Designing a minibinder for a Pantoea dispersa methyltransferase

The target is a class I SAM-dependent methyltransferase from Pantoea dispersa.

Target sequence: MTGKTVLDLGAGVGQWAFRFQHEGAKKITAVEFSAAMIEVGKLEARKRNIDNVDFILSSAENYFSQEHYDVIFISGLMIYLNDEQAEKLLSNLRAYSKPESTILLRDGTGVGERFEINNRYSANLQAEYSATYRTAEQYEAIFARYGFSLTRSENMFPEGHMLNKYPETRLRLYHFEQKNG

Starting binder: MSLLEELLAQIAGVDVDNEDEFVEMANYLFELIDDTDDEEDRRDIYDLISELVSNYREAQRRRR

Computed backbone of the complex, before any changes:
Amino acid sequence: MTGKTVLDLGAGVGQWAFRFQHEGAKKITAVEFSAAMIEVGKLEARKRNIDNVDFILSSAENYFSQEHYDVIFISGLMIYLNDEQAEKLLSNLRAYSKPESTILLRDGTGVGERFEINNRYSANLQAEYSATYRTAEQYEAIFARYGFSLTRSENMFPEGHMLNKYPETRLRLYHFEQKNG
Amino acid sequence: MSLLEELLAQIAGVDVDNEDEFVEMANYLFELIDDTDDEEDRRDIYDLISELVSNYREAQRRRR
Repeated sequence: MTGKTVLDLGAGVGQWAFRFQHEGAKKITAVEFSAAMIEVGKLEARKRNIDNVDFILSSAENYFSQEHYDVIFISGLMIYLNDEQAEKLLSNLRAYSKPESTILLRDGTGVGERFEINNRYSANLQAEYSATYRTAEQYEAIFARYGFSLTRSENMFPEGHMLNKYPETRLRLYHFEQKNG
Repeated sequence: MSLLEELLAQIAGVDVDNEDEFVEMANYLFELIDDTDDEEDRRDIYDLISELVSNYREAQRRRR
């Protein structure tokens, strides 16, 4: 991350932005839809004397900037986007990137087939829960349609790990780059 | 019971429709990171913050 500019789409409370800052990122633009999350993140930045994380109140799919970033990070967001919203987000990514940029996607992934939850009760949330866990092949295909080639991917945790959440899913990290041509 | 299991149980107790409970838990986890020296435990706590955020984000989308 040293010297890199980072766009963190769906930044939450800044939990990843602060990790990138610790790794030497030059500047992090942290886009988050929730004002409450941004206020937590701003407080934490003040406590840690961090001045290079910029929190922006916006949805990820509607965010626009003329700035081009070295790294674009998308984490824990796409499982909550339907296909139309996901494609809108992806249609904007080339505007934020340069040929040498890396796109990092970290999200729940369906094993073998797409796994969807539609208003199912979740004991962990004590509420109904809706999410779409695309397969690794589906993520590769949708990013490829928008001009980004998969270069590397790996599961974040061993099989059976609690943060994989469901037997049908794995938390997976994907590295994408702009296609040549 | 591991640290990860204990903290996941605490996160599961958070009412995701209650912003104050979310903020309180998020602040607690950040403070716990500050009090934790073990690098793997610190990474686990950061990952748990991501899980808490994910839970709250789903609740936000339902309220629309």

All structures and binding outcomes here are computed predictions, not assay measurements.

Round 1. What happens with L8H, in the binder's first helix, where leucine rests against target M162?

Result: Computed binding goes up, and L8H joins the running best. Histidine still touches M162. Elsewhere, binder E51 reaches target L163 and binder R57 hydrogen-bonds to the backbone of target S75, while polar links to target Q15, R48 and R106 disappear. These mixed changes give no clear explanation.

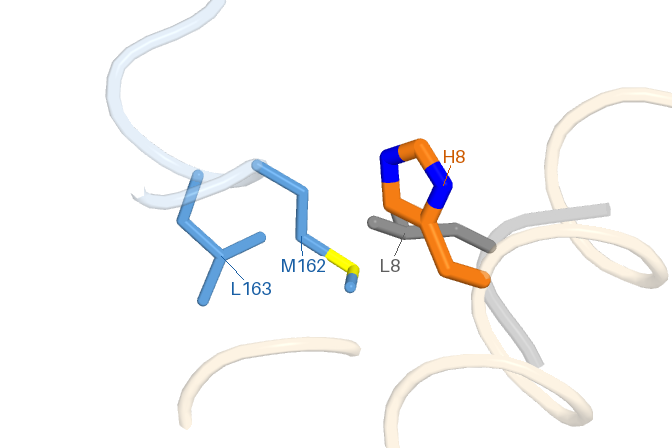
L8H beside target M162 and L163, with the old side chain gray, the new one orange and target residues blue. These views use one predicted model apiece and draw its polar contacts as dashes; some don't hold up in repeat predictions, and the text doesn't count them.

Round 2. Binder S54, in the third helix, hydrogen-bonds to target Y80. What does S54D do?

Result: The swap is predicted to be neutral and is set aside. Aspartate trades the Y80 bonds for a salt bridge to target R106, perhaps an even exchange.

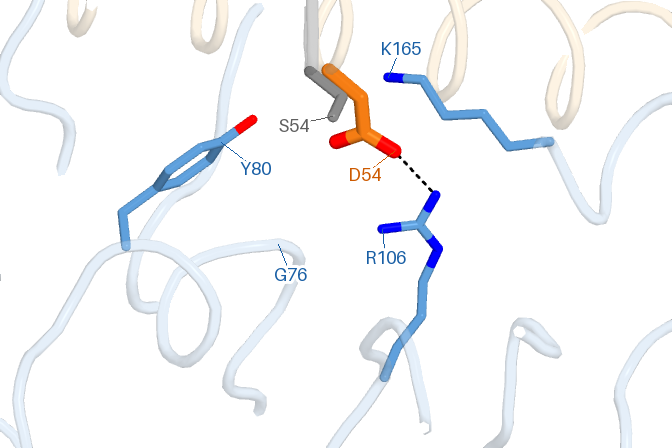
S54D with target G76, Y80, R106 and K165.

Round 3. The binder's last residue, R64, touches target F33 and pairs with target E61. What if R64E reverses its charge?

Result: Computed binding holds level, so R64 stays. Glutamate finds no lasting partner, suggesting that the arginine's contacts at this loop end contribute little.

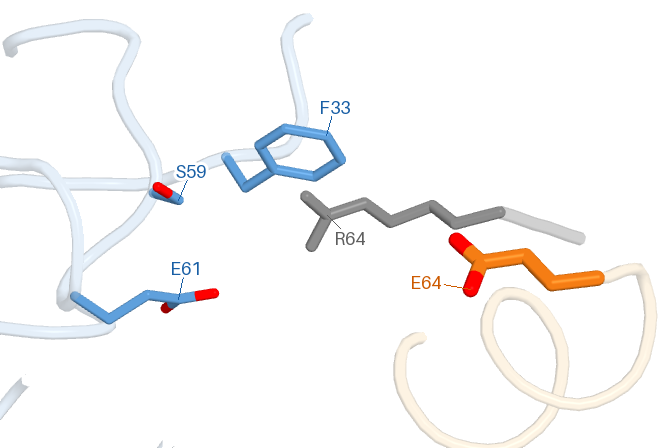
R64E with target F33, S59 and E61.

Round 4. How do L4A and R61A fare together? Binder L4, in the first helix, meets target M162, while R61, in the third, forms a salt bridge with target E61 and leans on target Y80.

Result: The pair is predicted to be neutral and is not kept. A4 only grazes M162, and A61 has no stable contact. Neither long side chain seems essential, though they are not trimmed separately.

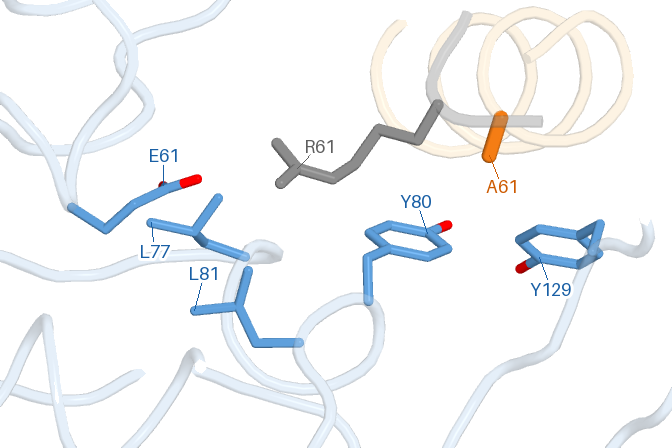
R61A with target E61, L77, Y80, L81 and Y129.

Round 5. Binder A26, in the second helix, just brushes target V13 and V40. What comes of A26L?

Result: Computed binding goes down sharply, and alanine stays. Leucine presses against both valines, but binder E19, F22 and F30 lose contact with target A36, V13 and V40, respectively. Although leucine suits a nonpolar patch, the space is probably too tight to take it without displacing its neighbors.

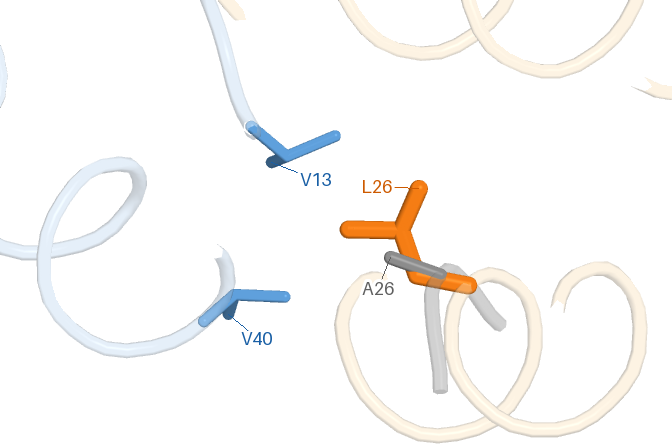
A26L with target V13 and V40.

Round 6. Binder D47, in the third helix, makes a salt bridge to target R19 and lies against target F157. What is the effect of D47I?

Result: The swap is expected to hurt badly and is dropped. Isoleucine contacts target W16, F157 and L163, but the salt bridge is gone, as are hydrogen bonds from binder Y46 to target R48 and binder R57 to target S75. Added nonpolar contact apparently cannot replace the charge pair.

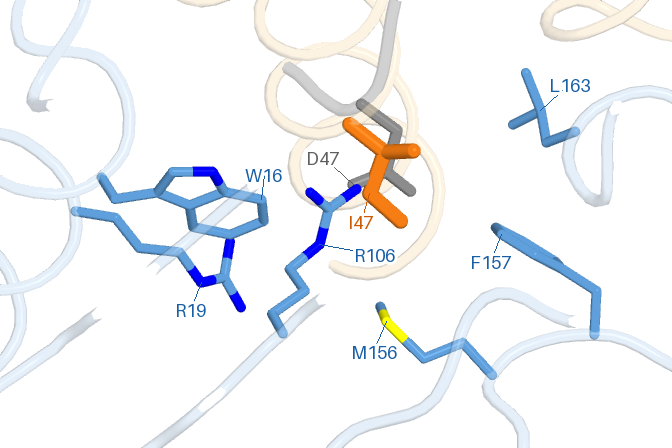
D47I with target W16, R19, R106, F157 and L163.

Round 7. What about D47N, which replaces that same partner of target R19 with an uncharged side chain of similar shape?

Result: It is predicted to be deleterious, though less so than isoleucine, and D47 remains. Asparagine touches target W16, F157 and L163 and hydrogen-bonds to target R106, but lacks the R19 bridge. This points to the negative charge itself as important.

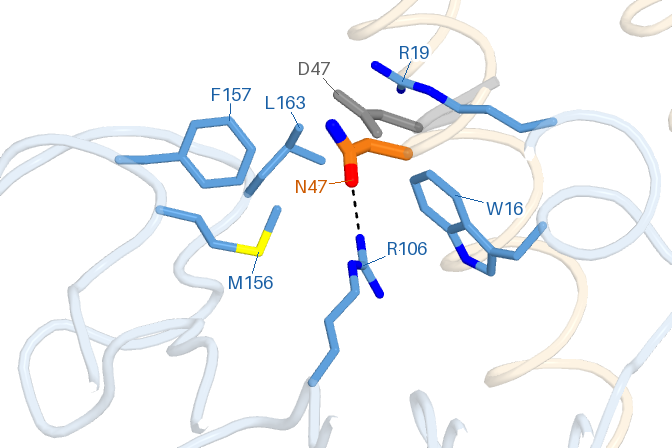
D47N with target W16, R19, R106, F157 and L163.

Round 8. Binder R61 contacts target E61 and Y80, and R62, in the binder's tail, touches target E128 and hydrogen-bonds to its backbone. What follows from R61L with R62Y?

Result: Computed binding is about the same, and neither swap is carried forward. Leucine keeps the Y80 contact, and tyrosine settles against target Y80, Y129 and S130. The new packing may simply offset the lost polar links.

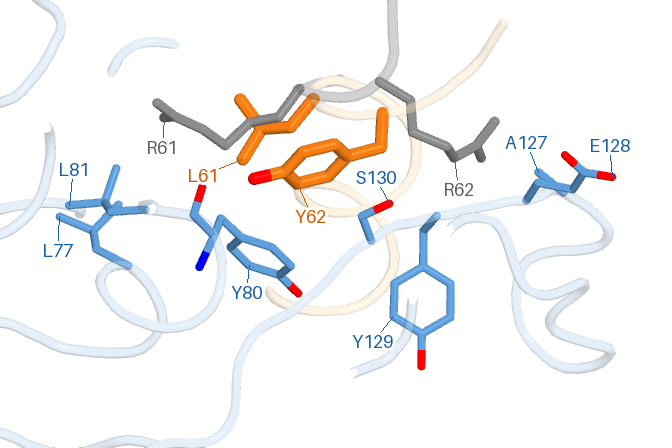
R61L and R62Y with target residues including Y80, E128, Y129 and S130.

Round 9. In the third helix, binder Y46 lies along target Q15 and R19 and hydrogen-bonds to target R48. How does Y46W compare?

Result: It is expected neither to help nor to hurt, so tyrosine stays. The larger ring touches target Q15, F18, R19 and R48 but gives up the hydrogen bond, which may cancel any gain.

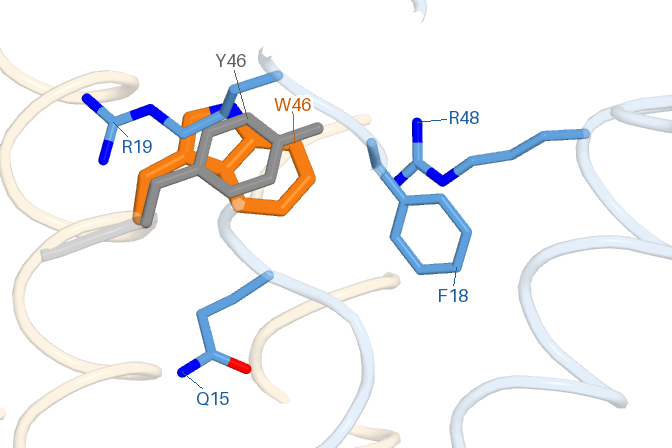
Y46W with target Q15, F18, R19 and R48.

Round 10. One turn along, binder I49 sits against target Q15. What does I49L change?

Result: The swap is predicted to be neutral and is left out. Leucine keeps Q15 and adds target V13, while binder V53 loses target G12. Either nonpolar shape appears to fit.

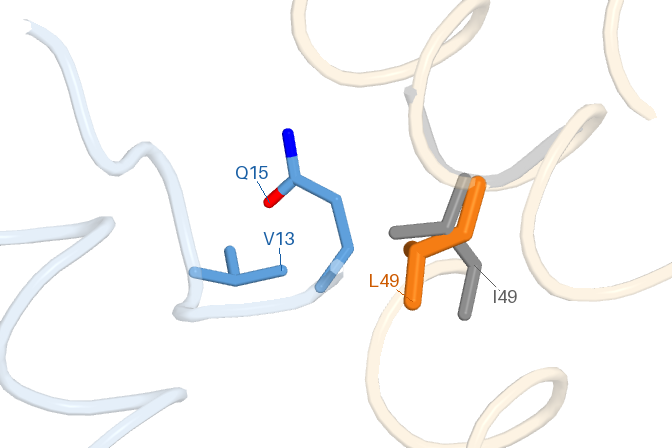
I49L with target V13 and Q15.

Round 11. Next door, binder S50 hydrogen-bonds to target W16. Where does S50D lead?

Result: Computed binding is essentially unchanged, and serine stays. Aspartate hydrogen-bonds to target Q15 and W16 and pairs with target R106. The cost of stripping water from a charged group may absorb the benefit.

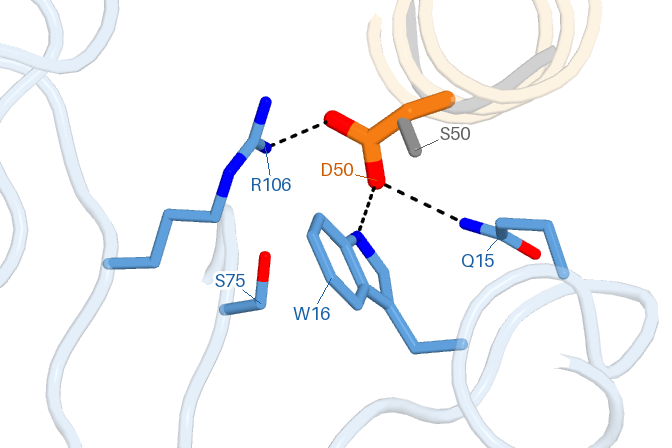
S50D with target Q15, W16, S75 and R106.

Round 12. What do V16M and F30Y do together? Binder V16, in a loop, skims target L125, while F30, in the second helix, nestles among target V13, F18, V40 and E44.

Result: The pair is predicted to be beneficial, and both swaps join L8H in the running best. Methionine has no persistent target contact. Tyrosine keeps the ring's contacts and adds hydrogen bonds to the target backbone at V13 and Q15. Its hydroxyl is a plausible cause, but neither swap is tested alone, so the credit cannot be assigned.

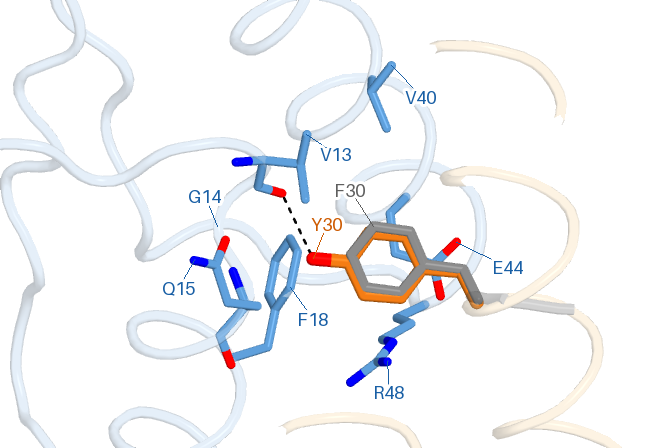
F30Y with target residues including V13, Q15, F18, V40 and E44.

Round 13. Binder R43, in the third helix, hardly reaches target R19. R63, in the tail, touches target N119 and holds target E128 by a salt bridge and a backbone hydrogen bond. What about R43D with R63S?

Result: The combination is predicted to be neutral and is not adopted. Aspartate forms a salt bridge with R19, while serine loses the arginine's contacts. A gain and a loss may cancel, or both may be minor.

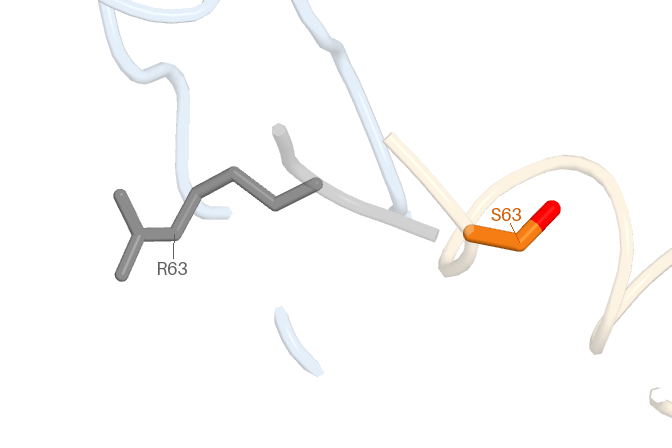
R63S, with the old binder laid onto the new pose and no target residue near enough to draw.

Round 14. Binder D47 still pairs with target R19 and touches target F157. How does the design respond to D47P?

Result: Computed binding goes down, and aspartate is retained. Proline keeps the F157 contact but, like isoleucine and asparagine, loses the R19 bridge, the likely common cause. Proline may also strain the helix.

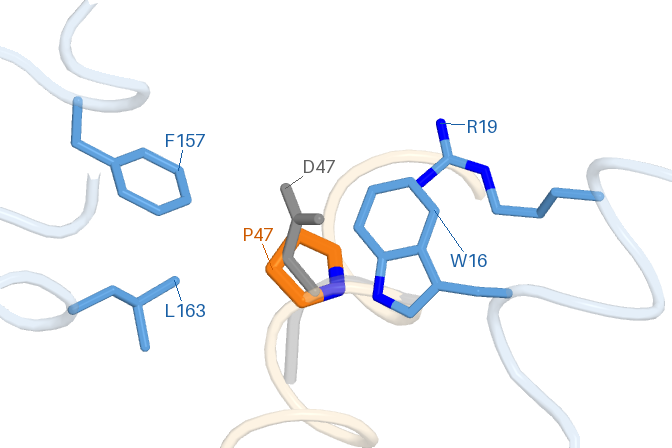
D47P with target W16, R19, F157 and L163.

Round 15. Binder E31, in the second helix, forms a salt bridge with target K47. What if E31D shortens it?

Result: No real change in binding is expected, and glutamate stays. Aspartate preserves the bridge, though it sits near the like charge of target E44. Either acid seems adequate.

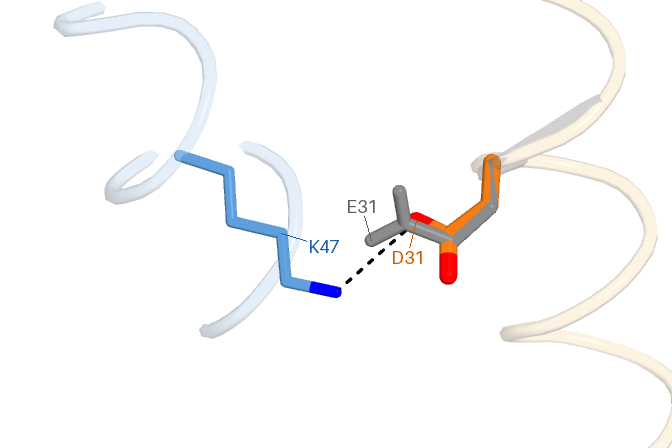
E31D with target K47.

The best design overall carries L8H, V16M and F30Y, and is predicted to bind better than the start, with a confidently modelled interface.

Final binder: MSLLEELHAQIAGVDMDNEDEFVEMANYLYELIDDTDDEEDRRDIYDLISELVSNYREAQRRRR

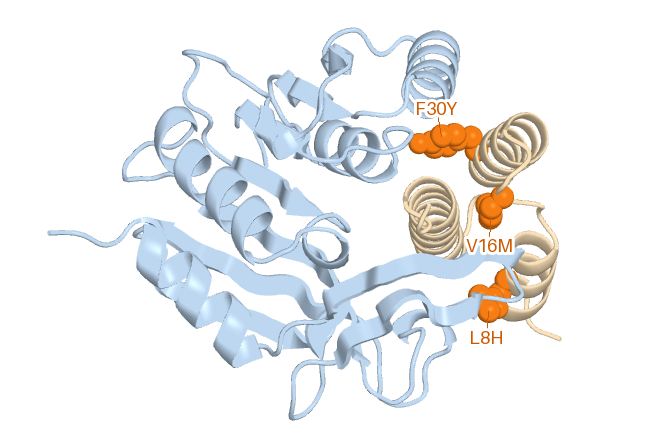
The final complex, with the target pale blue, the binder pale orange and side chains that differ from the start as orange spheres.

What does this target want from a binder? In the binder's second helix, the predictions favor a small residue at 26, facing target V13 and V40, and tyrosine at 30, tested only alongside M16, where it bonds to the target backbone. In the third helix they favor aspartate at 47, opposite target R19, and in the first, histidine over leucine at 8, beside target M162.

Binder F22, V53 and Y56 cover target M37, and binder R57 pairs with target E32, but these positions are never varied. Swaps at binder positions 61 to 64, and new salt bridges to target R106 from 50 or 54, bring no predicted gain. The models argue most clearly against adding bulk at 26 or removing the negative charge at 47, even when the replacement touches more of the target.